Target: thiol:disulfide interchange protein DsbD, from Archaea.

Target sequence: MAGKESEMELTGEEFNEIINNSHKLVVVDFFAEWCMPCLMISPIIEELAETMKEVKFVKLNVDDNSDLAEKYRVSNIPCLIIFKSGKEASRIVGAHSAEAIEVKIQEQLKN

Starting binder sequence: DEEERLEALRRRFRRAVIANFDALMAEGMESERTRRYYFALYYLPRYNKNRRNEEARRALYALAEEIFEQ

All structures and outcomes below are computed predictions, and no binding has been measured.

## Step 1: F21N

F21N, in the binder's first helix, is computed to be strongly unfavorable. Phe21 lies against the target's Met40, Ile41, Ile44, Ala95, His96 and Ser97, whereas the asparagine variant cannot be placed on the target with any confidence. A small polar amide is probably a poor substitute for an aromatic ring on this largely nonpolar patch. The starting sequence remains the working design.

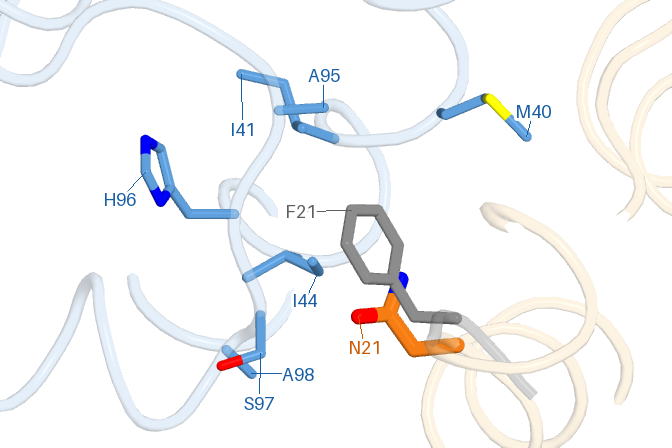
F21N with the old side chain in gray, the new one in orange, and target residues including Met40, Ile41, Ile44 and His96 in blue. These views use one predicted model apiece and draw its polar contacts as dashes; the discussion ignores those that don't recur across predictions.

## Step 2: E3L

With E3L, near the start of the first helix, predicted affinity is essentially unchanged. Neither glutamate nor leucine keeps a contact with the target, which may explain why the charge is dispensable. Elsewhere, binder Arg15 gains a salt bridge to target Glu47 and binder Tyr38 meets target Met40, without net benefit. The substitution is not kept.

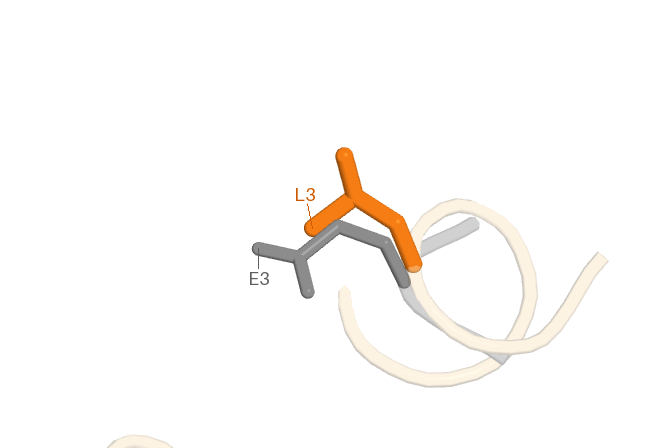
E3L, with the old binder laid onto the new pose and no target residue near enough to draw.

## Step 3: N48R

N48R, in the second helix, outperforms the working design in silico. Neither side chain steadily touches the target in these structures, so no direct contact explains the gain.

The differences lie elsewhere. Binder Arg15 forms a salt bridge with target Glu47. Binder Tyr38 leaves the target's Met36 and Leu39 to rest against Met40 and hydrogen-bond to its backbone, while binder Leu41 also loses target Leu39. N48R joins the working design.

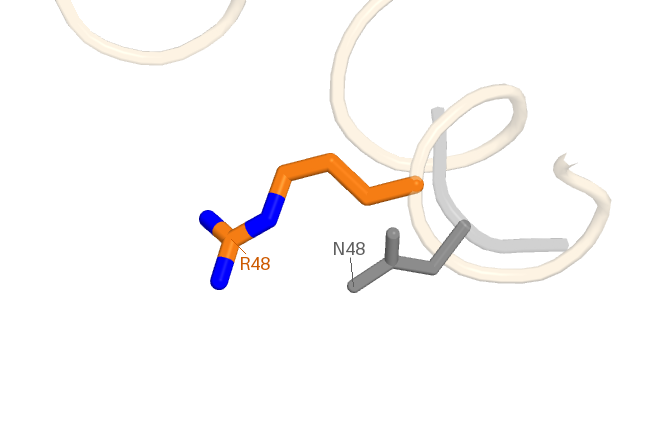
N48R, with the old binder superimposed on the new pose and no target residue within drawing range.

## Step 4: R15N

Predicted affinity falls with R15N, in the first helix. Arg15 lies against target Glu47 and pairs with its charge, while the shorter, neutral asparagine makes no lasting contact. Binder Arg14 also stops packing against that glutamate, and binder Tyr38 gives up its hydrogen bond and returns to the target's Met36 and Leu39. The lost salt bridge is a plausible cause, though these rearrangements may contribute. Arg15 stays.

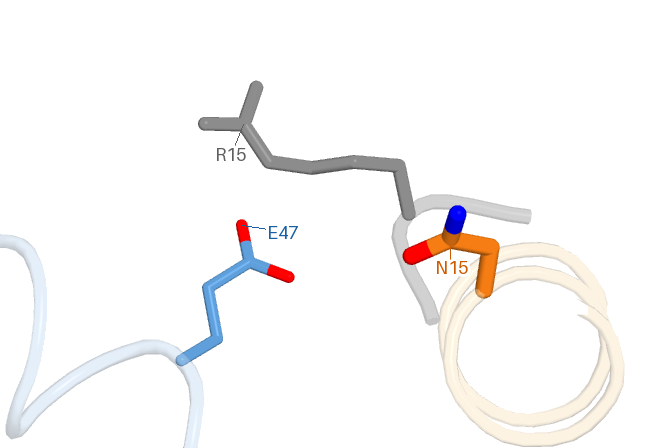
R15N beside target Glu47.

## Step 5: V17R

For V17R, also in the first helix, the predicted effect is strongly negative. Val17 has no stable target contact in the working design, although it touches target Pro43 in the starting complex. With arginine, no reliable binding arrangement emerges. A long, charged side chain may be hard to accommodate so close to the target's nonpolar Met40, Pro43 and Ile44. Valine is retained.

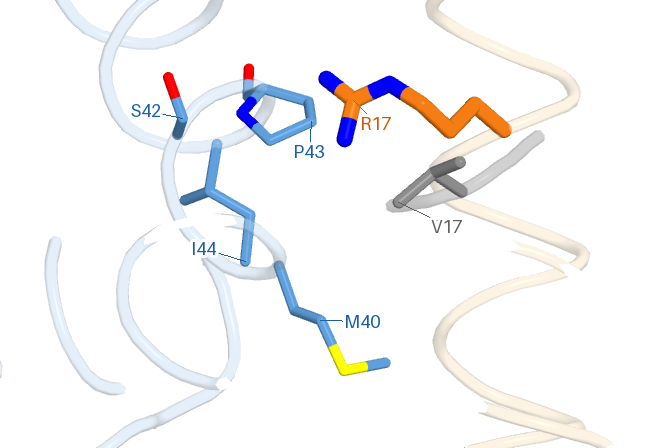
V17R laid onto the earlier design's pose, with target Met40, Ser42, Pro43 and Ile44.

## Step 6: I18F

I18F, at the next position along the helix, underperforms in silico by a wide margin. Ile18 sits against the target's Ile44 and Glu47, and the phenylalanine variant leaves the binder's placement uncertain. Both residues are hydrophobic, so the likely problem is the size and shape of the rigid ring. The working design keeps Ile18.

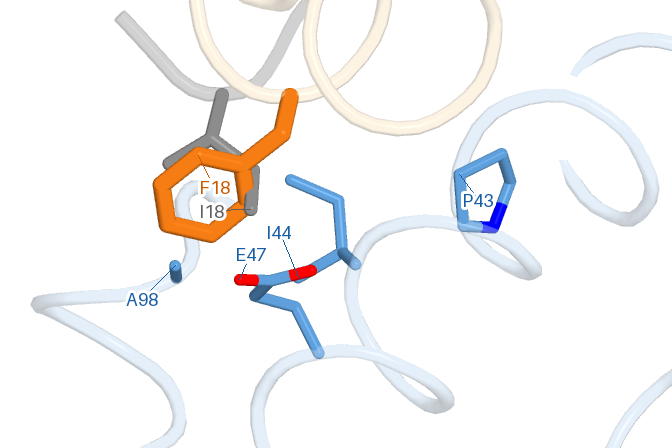
I18F among target Pro43, Ile44, Glu47 and Ala98.

## Step 7: R10N

With R10N, in the first helix, predicted affinity rises. Arg10 forms a salt bridge with target Glu46, whereas Asn10 holds no steady contact here, and the binder shifts on the target. Binder Val17 now meets target Met40, binder Ile18 meets target Pro43, and binder Thr34 meets target Met36. Meanwhile, binder Arg14 loses its salt bridges to the target's Glu47 and Glu50.

One reading is that the new nonpolar packing outweighs the lost ion pairs, which often contribute little when exposed to water. R10N is carried forward alongside N48R.

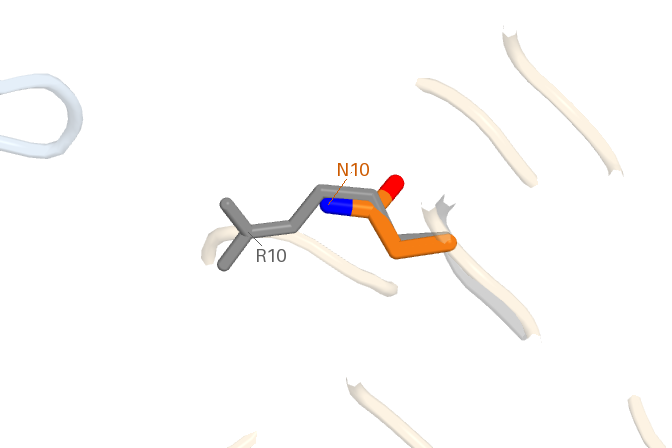
R10N, with the old binder laid onto the new pose and no target residue close enough to show.

## Step 8: F21V

F21V, in the first helix, is far inferior by the score. The phenylalanine ring spans the target's Met40, Ile41, Ile44, His96 and Ser97, but valine only grazes Met40. A new contact between binder Leu24 and that methionine does not compensate. Taken with F21N, this suggests that the site needs the ring's reach and broad surface, and that nonpolar character alone is insufficient. Phe21 stays.

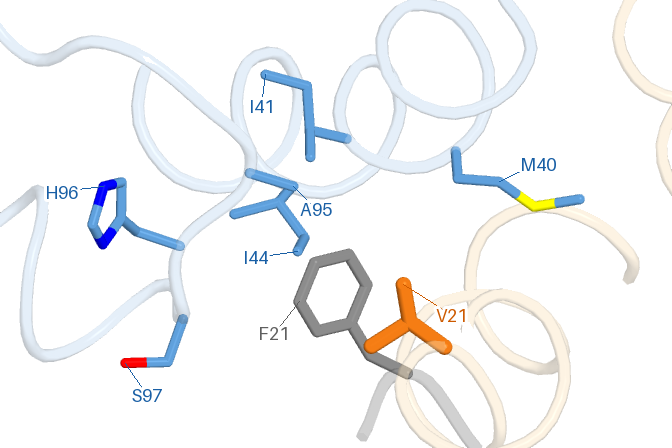
F21V with target Met40, Ile41, Ile44, Ala95, His96 and Ser97.

## Step 9: P45Y

P45Y, in the second helix, is computed to be strongly favorable. Proline only brushes target Glu5. Tyrosine extends across the target's Glu5, Glu9, Phe31 and Glu33 and hydrogen-bonds to Glu9. An aromatic ring tipped with a hydrogen-bond donor plausibly suits this mix of a phenylalanine and acidic groups. Removing a proline may also steady the helix.

On the binder's first helix, Asn10 gains a hydrogen bond to target Glu46, and Arg14 settles against target Glu46 and Glu47. P45Y enters the working design.

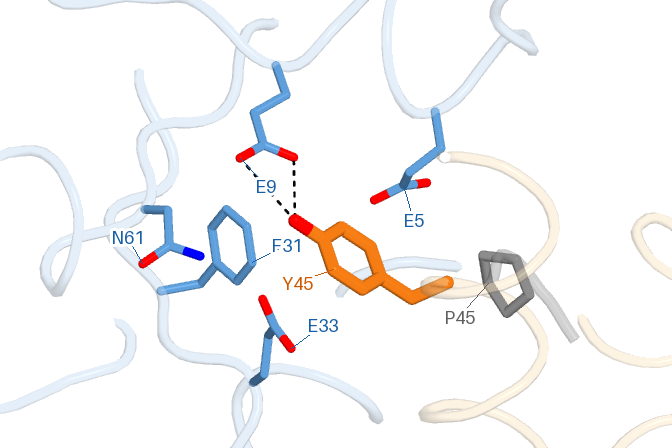
P45Y with target Glu5, Glu9, Phe31, Glu33 and Asn61.

## Step 10: R48Q

The predicted effect of R48Q, in the second helix, is neutral. By now Arg48 does reach the target, lying against its Lys4 and Glu5, forming salt bridges with Glu5 and Glu46, and sharing a backbone hydrogen bond with Gly3. Glutamine maintains none of these. The contacts do not explain the unchanged result, and they show that a well-connected residue can still be replaceable. The working design keeps Arg48.

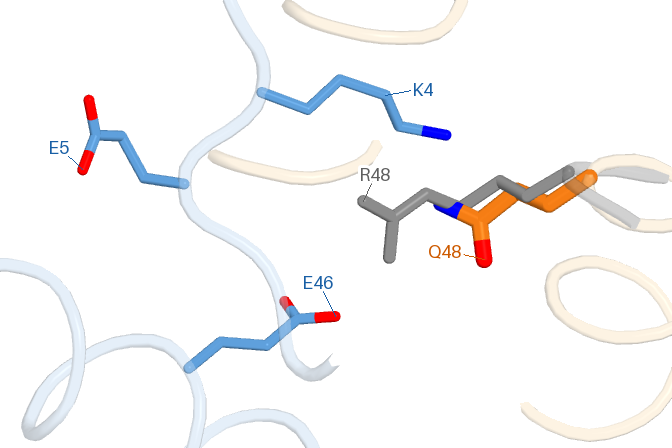
R48Q near target Lys4, Glu5 and Glu46.

## Step 11: L41F

With L41F, in the second helix, predicted affinity falls sharply. Leu41 rests on the target's Leu39 and Met40. Phenylalanine keeps both and adds target Pro43, but the neighboring binder Tyr42 loses target Leu39. The bulkier ring may disturb a close fit, although this modest change in contacts hardly accounts for so large a loss. Leucine is retained.

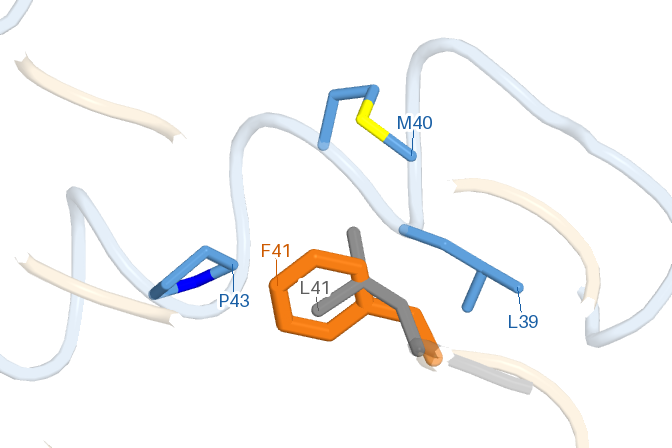
L41F with target Leu39, Met40 and Pro43.

## Step 12: V17M

V17M, in the first helix, is inferior to the working design by the score. Val17 now touches the target's Met40 and Pro43, as does methionine. Around it, however, binder Phe21 loses target Met40, binder Thr34 loses target Met36, and binder Arg14 loses its salt bridge to target Glu46. The longer side chain seems to unsettle its surroundings, despite extra packing by the binder's Ile18 and Leu41. The substitution is dropped.

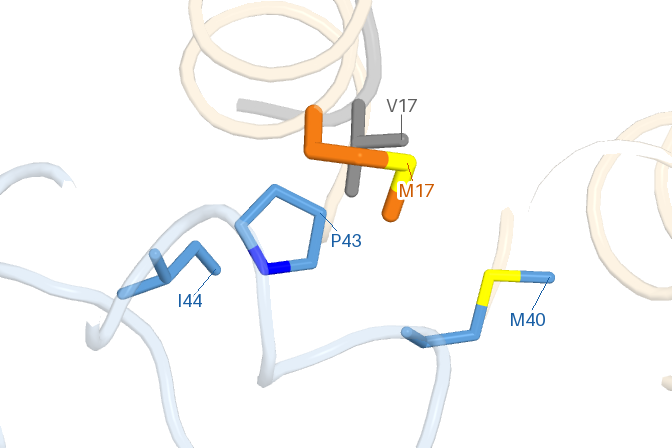
V17M next to target Met40, Pro43 and Ile44.

## Step 13: Y45T

Y45T, in the second helix, underperforms in silico. Threonine still touches target Glu5 but gives up tyrosine's contacts with the target's Glu9, Phe31 and Glu33, including the hydrogen bond. It also carries a hydroxyl, but is probably too short to span the patch. A new salt bridge from binder Lys49 to target Glu33 does not make up the difference, and Tyr45 stays.

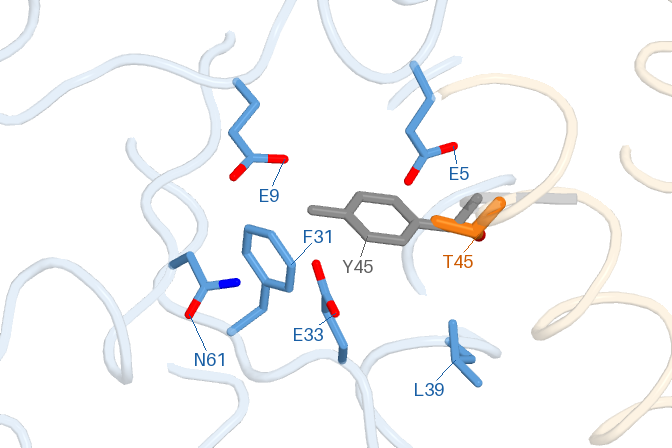
Y45T with target residues including Glu5, Glu9, Phe31 and Glu33.

## Step 14: V17Y

The predicted effect of V17Y, in the first helix, is large and negative. Tyrosine retains valine's contacts with the target's Met40 and Pro43, adds Ile44, and hydrogen-bonds to the Met40 backbone. At the same time, binder Phe21 loses the target's Met40, Ile41 and Ala95. Binder positions 17 and 21 are one helical turn apart, so the new ring probably gains its contacts by crowding Phe21. Valine is kept.

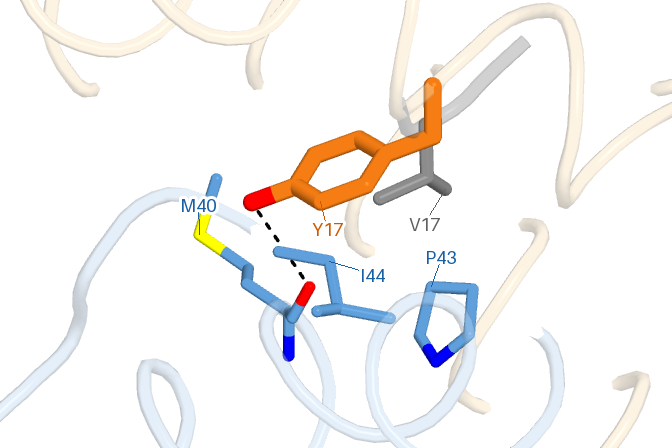
V17Y beside target Met40, Pro43 and Ile44.

## Step 15: Y38R

Y38R, in the second helix, is computed to be highly unfavorable. In the working design, Tyr38 lies against the target's Trp34, Met36 and Leu39 and hydrogen-bonds to the backbone of Glu33. Arginine touches only the target's Met36 and Met40, and the binder's Phe21 and Met25 each lose some packing. A flexible, charged side chain appears to cover this nonpolar surface less well than a ring. Tyr38 remains.

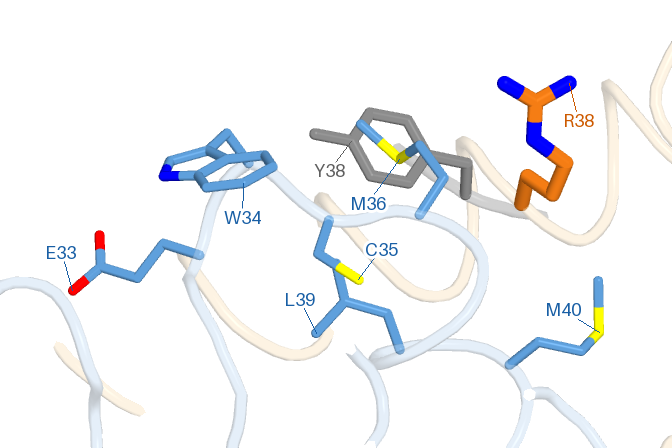
Y38R with target Glu33, Trp34, Cys35, Met36, Leu39 and Met40.

## Step 16: Y45R

Y45R, in the second helix, performs about as well as the working design in silico. Like tyrosine, arginine reaches the target's Glu5, Phe31 and Glu33, and it forms salt bridges with Glu5, Glu9 and Glu33. It also brings its positive charge near target Lys59, which may offset some of that attraction. The patch seems to accept either long side chain, each with a tip suited to carboxylates. With no clear gain, Tyr45 is retained.

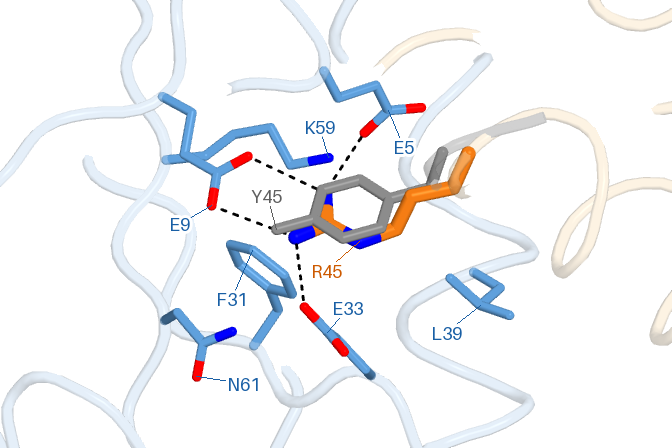
Y45R with target residues including Glu5, Glu9, Phe31, Glu33 and Lys59.

## Step 17: R46H

Predicted affinity holds about level with R46H, in the second helix. Arg46 forms a salt bridge with target Glu33, and histidine simply rests against the same residue. Either this ion pair contributes little or the new packing replaces it. The working design keeps Arg46.

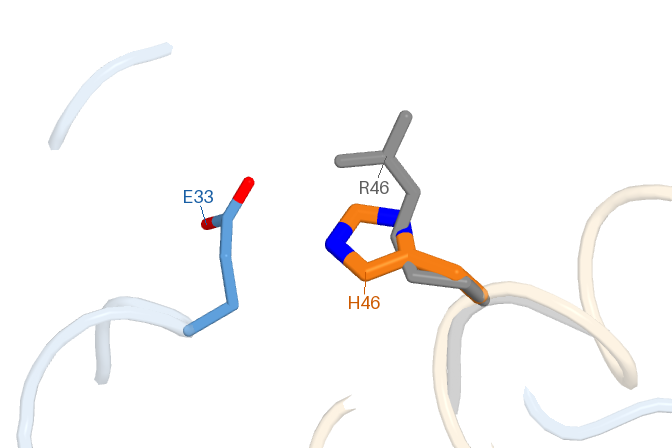
R46H beside target Glu33.

## Step 18: V17W

V17W, in the first helix, greatly underperforms in silico. Tryptophan touches the target's Met40 and Pro43, as valine does, and adds a hydrogen bond to the Met40 backbone. As with V17Y, binder Phe21 loses the target's Met40, Ile41 and Ala95. Every replacement tried at position 17 is larger than valine and fares worse, which points to limited room there. Val17 stays.

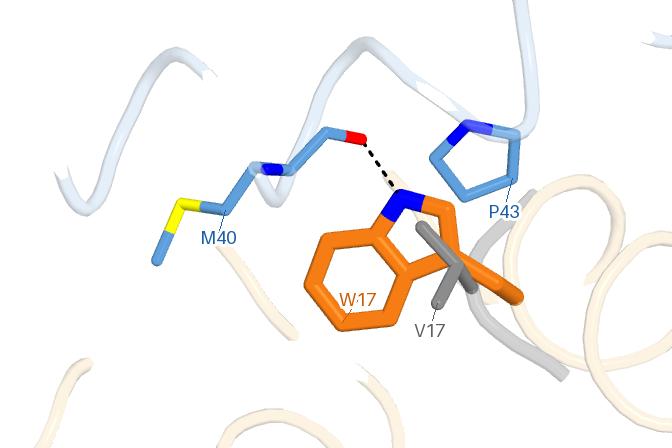
V17W with target Met40 and Pro43.

## The final design

The best design overall carries R10N+P45Y+N48R. It is far superior to the starting binder by the score, and its interface is predicted with confidence.

Final binder sequence: DEEERLEALNRRFRRAVIANFDALMAEGMESERTRRYYFALYYLYRYRKNRRNEEARRALYALAEEIFEQ

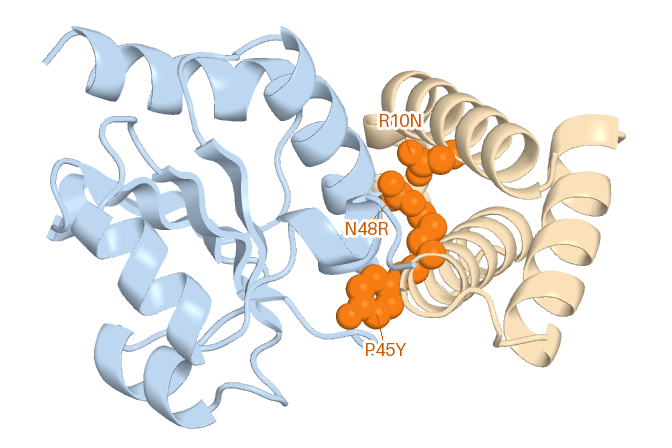
The whole final complex, with the target in pale blue, the binder in pale orange, and side chains that differ from the start as orange spheres.

## What this target wants from a binder

The predictions favor a closely fitted nonpolar core over the target surface from Met36 to Ile44. On the binder, this means a large aromatic side chain at 21 (phenylalanine) and at 38 (tyrosine), with the aliphatic Val17, Ile18 and Leu41 around them.

Beside that core, the predictions favor a long side chain at binder position 45 that reaches target Phe31 and engages the nearby glutamates. Tyrosine and arginine do about equally well, and both outperform the shorter residues tried.

Charge pairing has to be judged position by position. Binder Arg14 pairs with the target's Glu46, Glu47 and Glu50 in the final model, but is never itself substituted. Arginine is preferred to asparagine at binder position 15, yet the reverse holds at 10. Position 46 tolerates histidine, and position 48, where arginine improves on asparagine, later accepts glutamine.

The changes to avoid, according to these predictions, are shrinking binder position 21, putting arginine at 38, enlarging 17, and placing phenylalanine at 18 or 41. A bulkier residue in this core can gain contacts of its own while predicted affinity falls, apparently because its neighbors lose their fit.